Binder Variants Against 50S Ribosomal Protein L6

The target is 50S ribosomal protein L6 from Candidatus Comchoanobacteraceae; the sequence shown may be one domain of it.

Target sequence: MSRLANIPISIPAGVTVKVNGSEIEISNGSAREIWLAHKAVKVELDGDNIKFSMDESDKKDVLSRSMLGTDFRHVKNFIDGMAKPFESVLEIHGLGYRAKLAGNKITLALGKSHDDHVEIPEHLEVTVPNEREIVCRSYSKKKLGDFVASVCALRKPDPYKAKGVRLRGRHYRTKKD

Starting minibinder, 65 residues: DEEEDELLYESFEDLAFMFEELGIDNEEANKYAEEFLEKYPKGDKSMKETLEKLWDAFEKAYAAQ

In silico complex, binder last:
């Protein structure tokens, strides 16, 4: 086995990474996040790479090794999102179903007795290019996914006609007869 | 317990992410990954050993690059 595998993430242009002990600060011109790595995970900057390692004594069991995997994934996602924002597109399916931007809110008519109102968090950029599409962008993959899930939950696709809020690219089973 | 099983599954997902990001495609690792996914829903206690083997396969494959 390799003595000390320093597993790297390449830092692209436009993204700044600073490491102070276990604190990893990832930023660009408009956003900043601080990730606290597990104390058993060694983190160091080496030129244009941030590298992750763990002493052999800390690799006693699989859950200890998982701490490195978690820190790697979160930091990689922040670096990627700050280089180029993550994007998700929500599709509004169904006659009379519509979405509109109203200030800092999305108003959705989804066949209920009332409209749904969703506040747009600061980290998120939302556009509604037509009444059937909501385009969401964020530097944070997790925060984007959480927001997308909350909007999709307002009207889950109907299994017979697939009416509702759908995430573009996700497969939805429909029952045709 | 169920709490430990969930932590093992999260570790599996993080490790799978690392395989993909580092471009490591390894037949031995794929076999252990499939084995883990068969064991996890059953609560098979040997899933922990399978995950340990998957981690070993990752480090071995990365060191060989």
């Amino acid at each position: 086995m390799s003595r000390l595998a320093n597993i790297p993430i390449s830092i692209p242009a436009g993204v700044t990474v600073k490491v102070n002990g276990s604190e990893i600060e990832i930023s660009n011109g408009s956003a900043r996040e601080i990730w606290l790595a597990h104390k058993a995970v060694k983190v160091e900057l080496d030129g244009d790479n941030i590298k992750f390692s763990m002493d052999e004594s800390d690799k006693k069991d699989v859950l200890s090794r998982s701490m490195l995997g978690t820190d790697f994934r979160h930091v990689k996602n922040f670096i990627d999102g700050m280089a180029k924002p993550f994007e998700s597109v929500l599709e509004i399916h169904g006659l009379g179903y519509r979405a509109k931007l109203a200030g800092n809110k999305i108003t959705l008519a989804l066949g209920k007795s009332h409209d749904d109102h969703v506040e747009i968090p600061e980290h998120l950029e939302v556009t509604v290019p037509n009444e059937r599409e909501i385009v969401c962008r964020s530097y944070s993959k997790k925060k984007l996914g959480d927001f997308v899930a909350s909007v999709c939950a307002l009207r889950k696709p109907d299994p017979y006609k697939a009416k509702g809020v759908r995430l573009r690219g996700r497969h939805y089973r429909t029952k045709k007869d | 317990d169920e709490e430990e099983d969930e932590l093992l599954y999260e570790s599996f997902e993080d490790l799978a992410f690392m395989f993909e990001e580092l471009g490591i495609d390894n037949e031995e690792a794929n076999k252990y990954a499939e084995e883990f996914l068969e064991k996890y829903p059953k609560g098979d206690k040997s899933m922990k050993e399978t995950l340990e083997k998957l981690w070993d396969a990752f480090e071995k494959a990365y060191a060989a690059q």

Every structure and every statement about binding below comes from computation, not from experiment.

1. The first variant carries the mutation M18I in helix 1 of the starting design, which serves as the reference. Predicted binding is strongly reduced, and the reference stands. In the reference, binder M18 packs against target I7, L68 and F72, a hydrophobic patch spanning a strand and a helix. With I18 the model settles on no reliable placement, so no new contacts can be read. Both side chains are hydrophobic, so the cause may lie in shape: isoleucine is shorter and branched, methionine long and flexible.

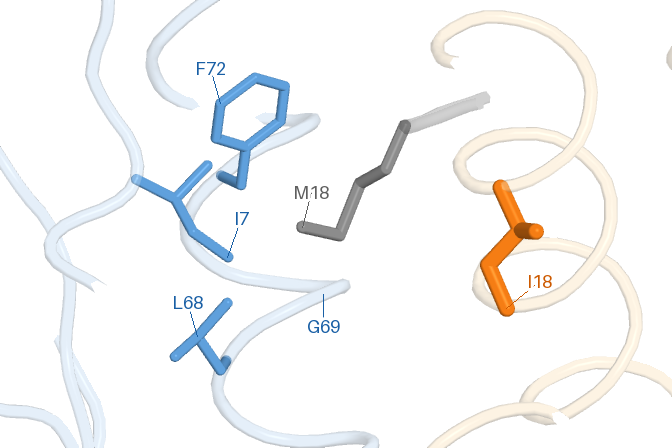
M18I, with the variant laid onto the earlier design's pose: old side chain in gray, new one in orange, and target residues I7, L68, G69 and F72 in blue. In every panel, a dashed line is a polar contact in that particular model; the discussion ignores those that don't recur across predictions.

2. W55R, in helix 3, is computed to be strongly unfavorable, and the starting design remains the reference. There, binder W55 lies against target V62 and R65. The variant yields no dependable pose, so the fate of these contacts is unknown. A likely reason is that arginine gives up the broad aromatic surface of tryptophan and places a positive charge near target R65, which is also positive.

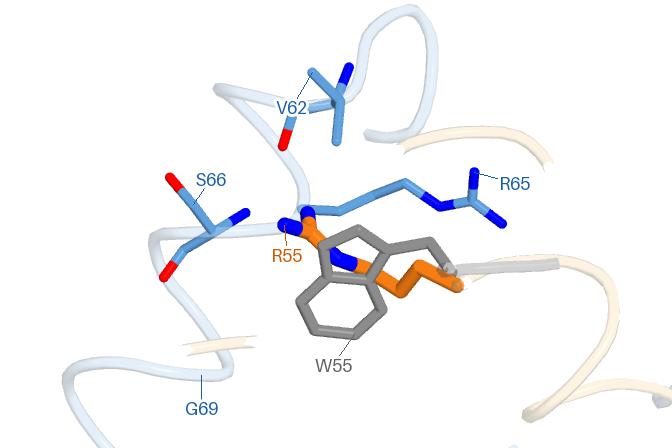
W55R, with the variant laid onto the earlier design's pose, near target residues V62, R65, S66 and G69.

3. The next variant combines F17V in helix 1 with A63S in helix 3. Its predicted binding is strongly reduced, and the reference is kept. Binder F17 covers target F72, R73 and K76, while A63 has no steady contact with the target. No trustworthy pose emerges for the pair. Valine is much smaller than phenylalanine and not aromatic, so poorer cover of this helical surface is a plausible cause, although the two mutations are not tested apart.

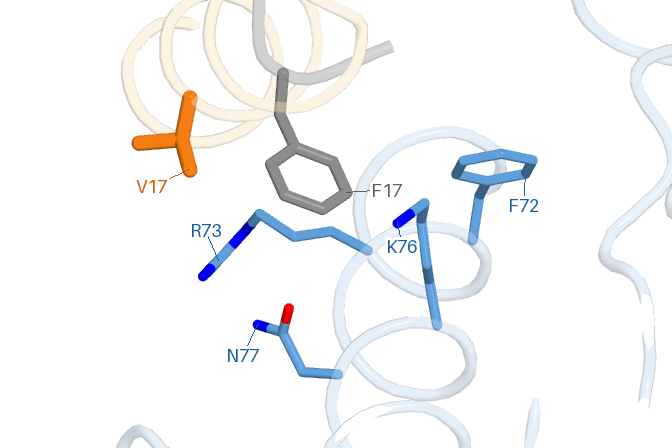
F17V, near target residues F72, R73, K76 and N77.

4. L8M+E21R changes two positions in helix 1. The variant is computed to be strongly unfavorable, leaving the reference as it was. Binder L8 packs on target L63; E21 packs on F72 and K76 and forms a salt bridge with K76, despite sitting close to the like-charged D80. The modelled placement of the variant is unreliable. Arginine would replace an attraction to K76 with a repulsion, which may contribute, but the share of L8M cannot be separated.

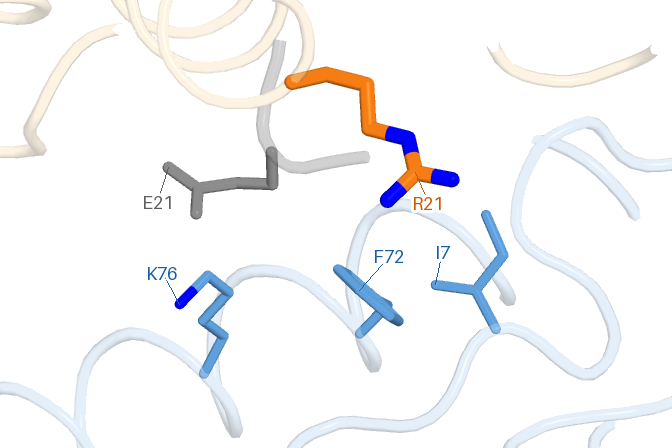
E21R, near target residues I7, F72 and K76.

5. With E59I, in helix 3, predicted binding falls strongly, and the reference is unchanged. Binder E59 forms salt bridges with target K59 and R65, two positive residues. Isoleucine has no charge and cannot form either one, which probably matters here. The variant has no confident placement, so it is not known what, if anything, I59 would touch instead.

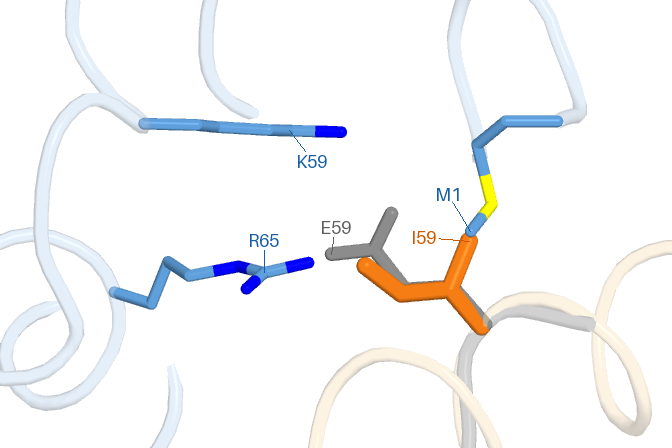
E59I, with the variant laid onto the earlier design's pose, near target residues M1, K59 and R65.

6. N26S+W55M joins a loop mutation to one in helix 3. Predicted binding is strongly reduced, and the reference holds its place. Binder N26 makes no steady target contact, whereas W55 packs on target V62 and R65. Methionine stays hydrophobic but lacks tryptophan's aromatic breadth, and that loss may be costly here. The prediction offers no secure pose to confirm this, and N26S was not tried alone.

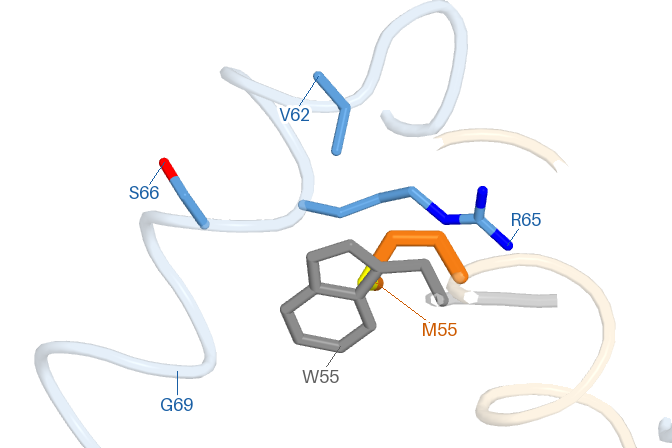
W55M, with the variant laid onto the earlier design's pose, near target residues V62, R65, S66 and G69.

7. E21R returns, now paired with L51A in helix 3. The double variant is computed to be strongly unfavorable, and the reference is retained. In the reference, E21 holds its salt bridge with target K76, and L51 packs on target V62. Alanine offers less hydrophobic surface to V62, while arginine reverses the charge facing K76; either change could hurt. With no reliable pose and no separate test, the damage cannot be divided between them.

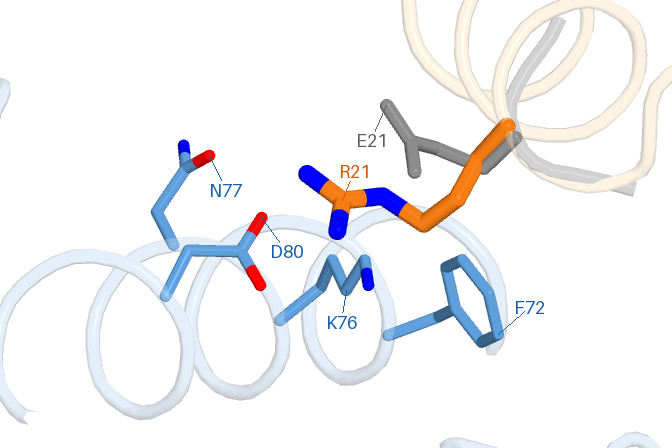
E21R, with the variant laid onto the earlier design's pose, near target residues F72, K76, N77 and D80.

8. L51M is a single mutation in helix 3. Predicted binding is strongly reduced, so the reference is not replaced. Binder L51 packs on target V62, and methionine is also hydrophobic and similar in size. The known contact therefore does not explain so large a drop, and the variant's pose is too uncertain to help. The compact, branched shape of leucine may suit V62 better, but this is only a possibility.

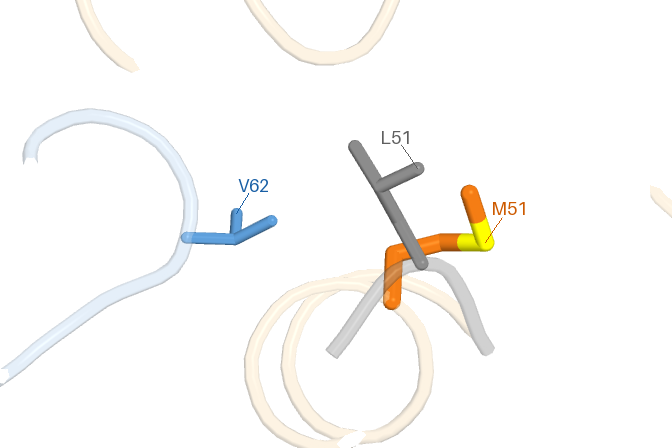
L51M, with the variant laid onto the earlier design's pose, near target residue V62.

9. E59P+Y62N alters two neighboring positions in helix 3. The outcome is a strong reduction in predicted binding, and the reference stays. E59 supplies salt bridges to target K59 and R65. Y62 packs on target A5, I7 and P8, and its side chain hydrogen-bonds to the backbone of N6. Proline removes the charge and tends to disrupt helices, while asparagine is smaller and polar. Any of these effects could contribute, but the variant has no dependable pose and the mutations are not separated.

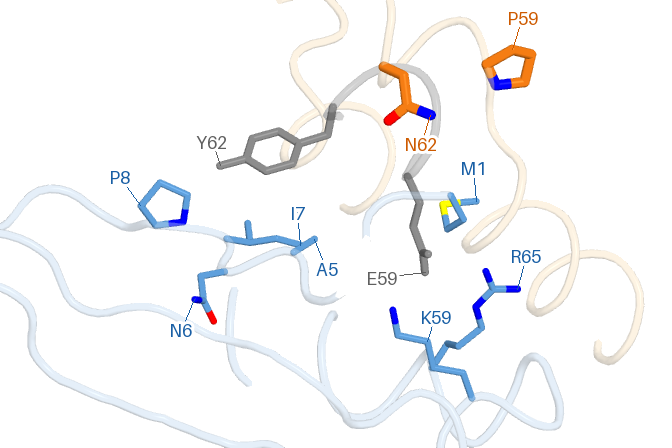
E59P and Y62N, with the variant laid onto the earlier design's pose, near target residues M1, A5, N6, I7, P8, K59 and R65.

10. D56A, in helix 3, gives reduced predicted binding: a plain loss, smaller than the preceding ones. The reference remains in place. Binder D56 forms a salt bridge with target R65; A56 has only marginal contact with that residue. In helix 1, D14 also loses its packing on target T70. Losing the negative charge opposite R65 is the likeliest reason for the decline.

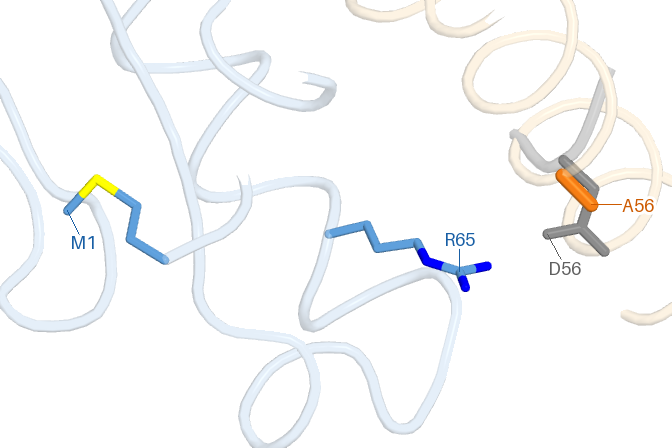
D56A, near target residues M1 and R65.

11. F17A+E59L pairs a helix 1 mutation with one in helix 3. It is computed to be strongly unfavorable, and the reference carries on. F17 packs on target F72, R73 and K76, while E59 forms salt bridges with K59 and R65. Alanine removes most of the aromatic bulk, and leucine removes the charge. Both losses are plausible causes, but no reliable pose is available and the pair does not show which matters more.

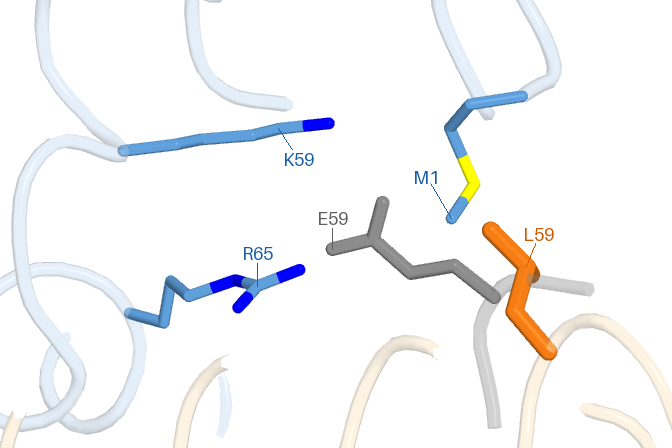
E59L, with the variant laid onto the earlier design's pose, near target residues M1, K59 and R65.

12. K48E+Y62L changes two helix 3 positions. Predicted binding is improved, and this variant becomes the reference. E48 still packs on target V62, as K48 did. L62 keeps contact with A5 and I7 but loses P8 and the hydrogen bond to the N6 backbone. Elsewhere, L22 shifts from I7 to P8, D14 loses its packing on T70, and the backbone of E52 gains a hydrogen bond to R65. An acidic residue may suit the positive region around K59 and R65, but the gain cannot be assigned to either mutation.

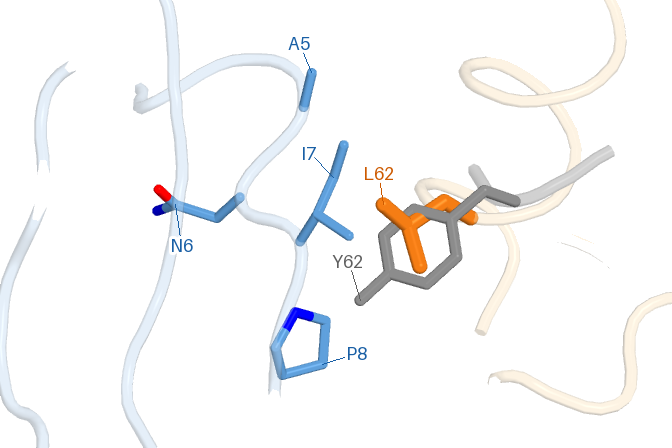
Y62L, near target residues A5, N6, I7 and P8.

13. E4Y+L62F builds on that reference, with one mutation in helix 1 and one in helix 3. Predicted binding is improved again, and the variant is carried forward. E4 had no steady target contact; Y4 packs on L63. F62 reaches A5, N6, I7 and P8, where L62 touched only A5 and I7. M18 also gains L68, L22 regains I7 and E59 gains L4, while W55 loses V62. Added aromatic surface at both positions is a reasonable explanation, though their shares are unknown.

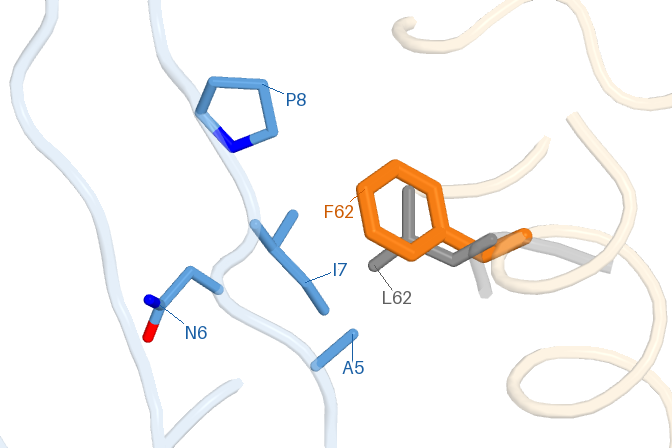
L62F, near target residues A5, N6, I7 and P8.

14. L7E, in helix 1, is computed to be strongly unfavorable, so the reference does not change. Binder L7 packs on target L63. Glutamate would put a charged side chain against this hydrophobic residue, a probable mismatch. The model finds no convincing placement for the variant, so its actual contacts remain unknown.

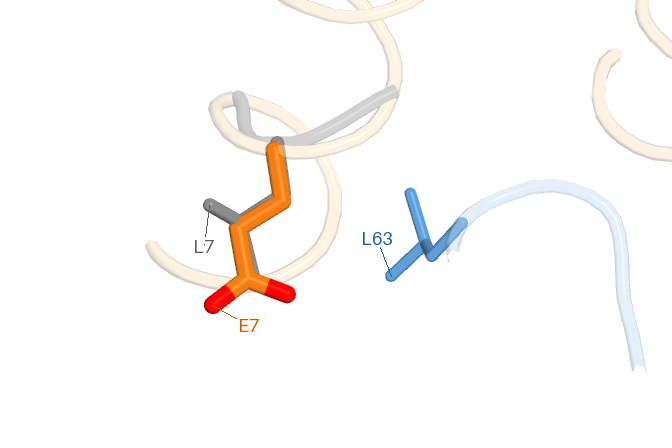
L7E, with the variant laid onto the earlier design's pose, near target residue L63.

15. S11G, also in helix 1, has improved predicted binding and becomes the new reference. S11 hydrogen-bonds to target S66, and G11, lacking a side chain, makes almost no contact there. Meanwhile D14 regains packing on T70, and E52 packs on R65. These gains accompany the improvement but do not clearly account for it. The hydrogen bond to S66 seems dispensable in this design.

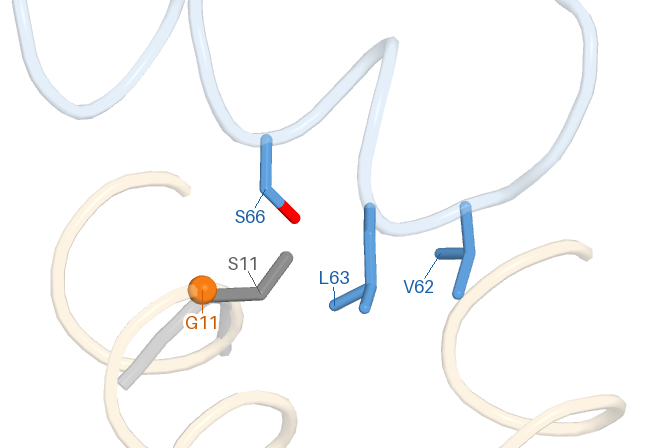
S11G, near target residues V62, L63 and S66.

16. F17W tests a larger aromatic residue in helix 1. Predicted binding is strongly reduced, and the reference is kept. W17 still packs on target F72, R73 and K76, as F17 did. L22 gains F72, and W55 gains L4 and L68, but E59 loses its salt bridge with R65. That loss may contribute, yet the contacts do not fully explain so large a decline. Tryptophan's extra bulk may simply fit less well.

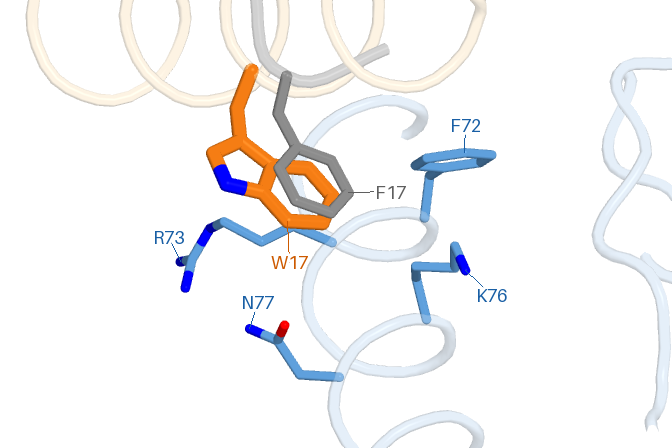
F17W, near target residues F72, R73, K76 and N77.

17. A16L+K31A places one mutation in helix 1 and one in helix 2. Predicted binding is improved, and the variant replaces the reference. Neither position has a steady target contact before or after the change. E52 exchanges its packing and salt bridge with R65 for packing on V62 and a backbone hydrogen bond to R65. The contacts therefore do not explain the gain, which may arise within the binder itself; the two mutations are not separated.

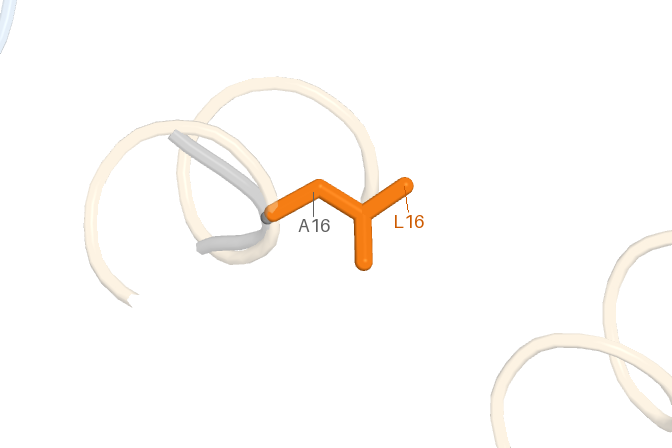
A16L, with no target residue close enough to be drawn.

The overall best design is this last variant, whose predicted binding is strongly improved over the starting design. It carries E4Y, S11G, A16L, K31A, K48E and Y62F relative to the start.

Final design: DEEYDELLYEGFEDLLFMFEELGIDNEEANAYAEEFLEKYPKGDKSMEETLEKLWDAFEKAFAAQ

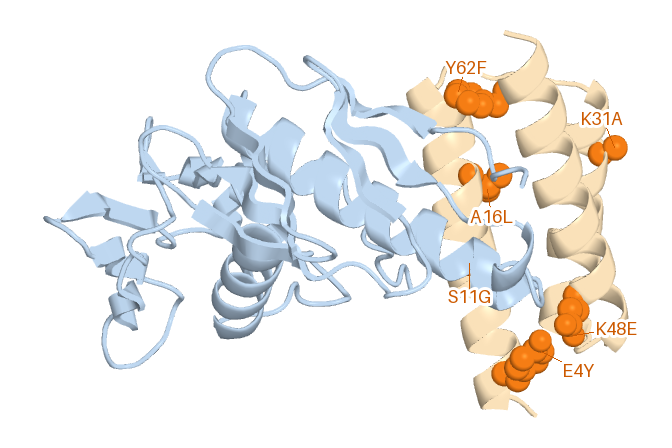
The whole final complex, with the target in pale blue, the binder in pale orange, and side chains that differ from the start as orange spheres.

What this target wants from a binder

The predictions favor a hydrophobic core flanked by acidic residues. In helix 1, L7 faces target L63, and a charge there is disfavored. M18 serves the patch formed by I7, L68, G69 and F72, where even isoleucine fares badly. F17 suits F72, R73 and K76: tryptophan alone is unfavorable, and the smaller valine and alanine fail in paired variants.

In helix 3, L51 is preferred against V62, since methionine alone does poorly. W55 is best left aromatic; arginine alone is unfavorable, and methionine fails in a pair. At position 62, leucine and then phenylalanine appear in improved pairs, while asparagine appears in a poor one, which suggests a hydrophobic side chain facing A5, I7 and P8.

Negative charge is favored opposite the target's basic residues. D56 pairs with R65, and E59 with K59 and R65; removing either charge alone lowers predicted binding. E21 pairs with K76, and both variants reversing its charge do poorly, though each carries a second mutation. Glutamate at 48 and tyrosine at 4 are supported only within improved pairs. Glycine at 11 is favored on its own, a reminder that losing a hydrogen bond need not lower predicted binding. The combined gain from A16L and K31A likewise suggests that positions away from the interface deserve attention.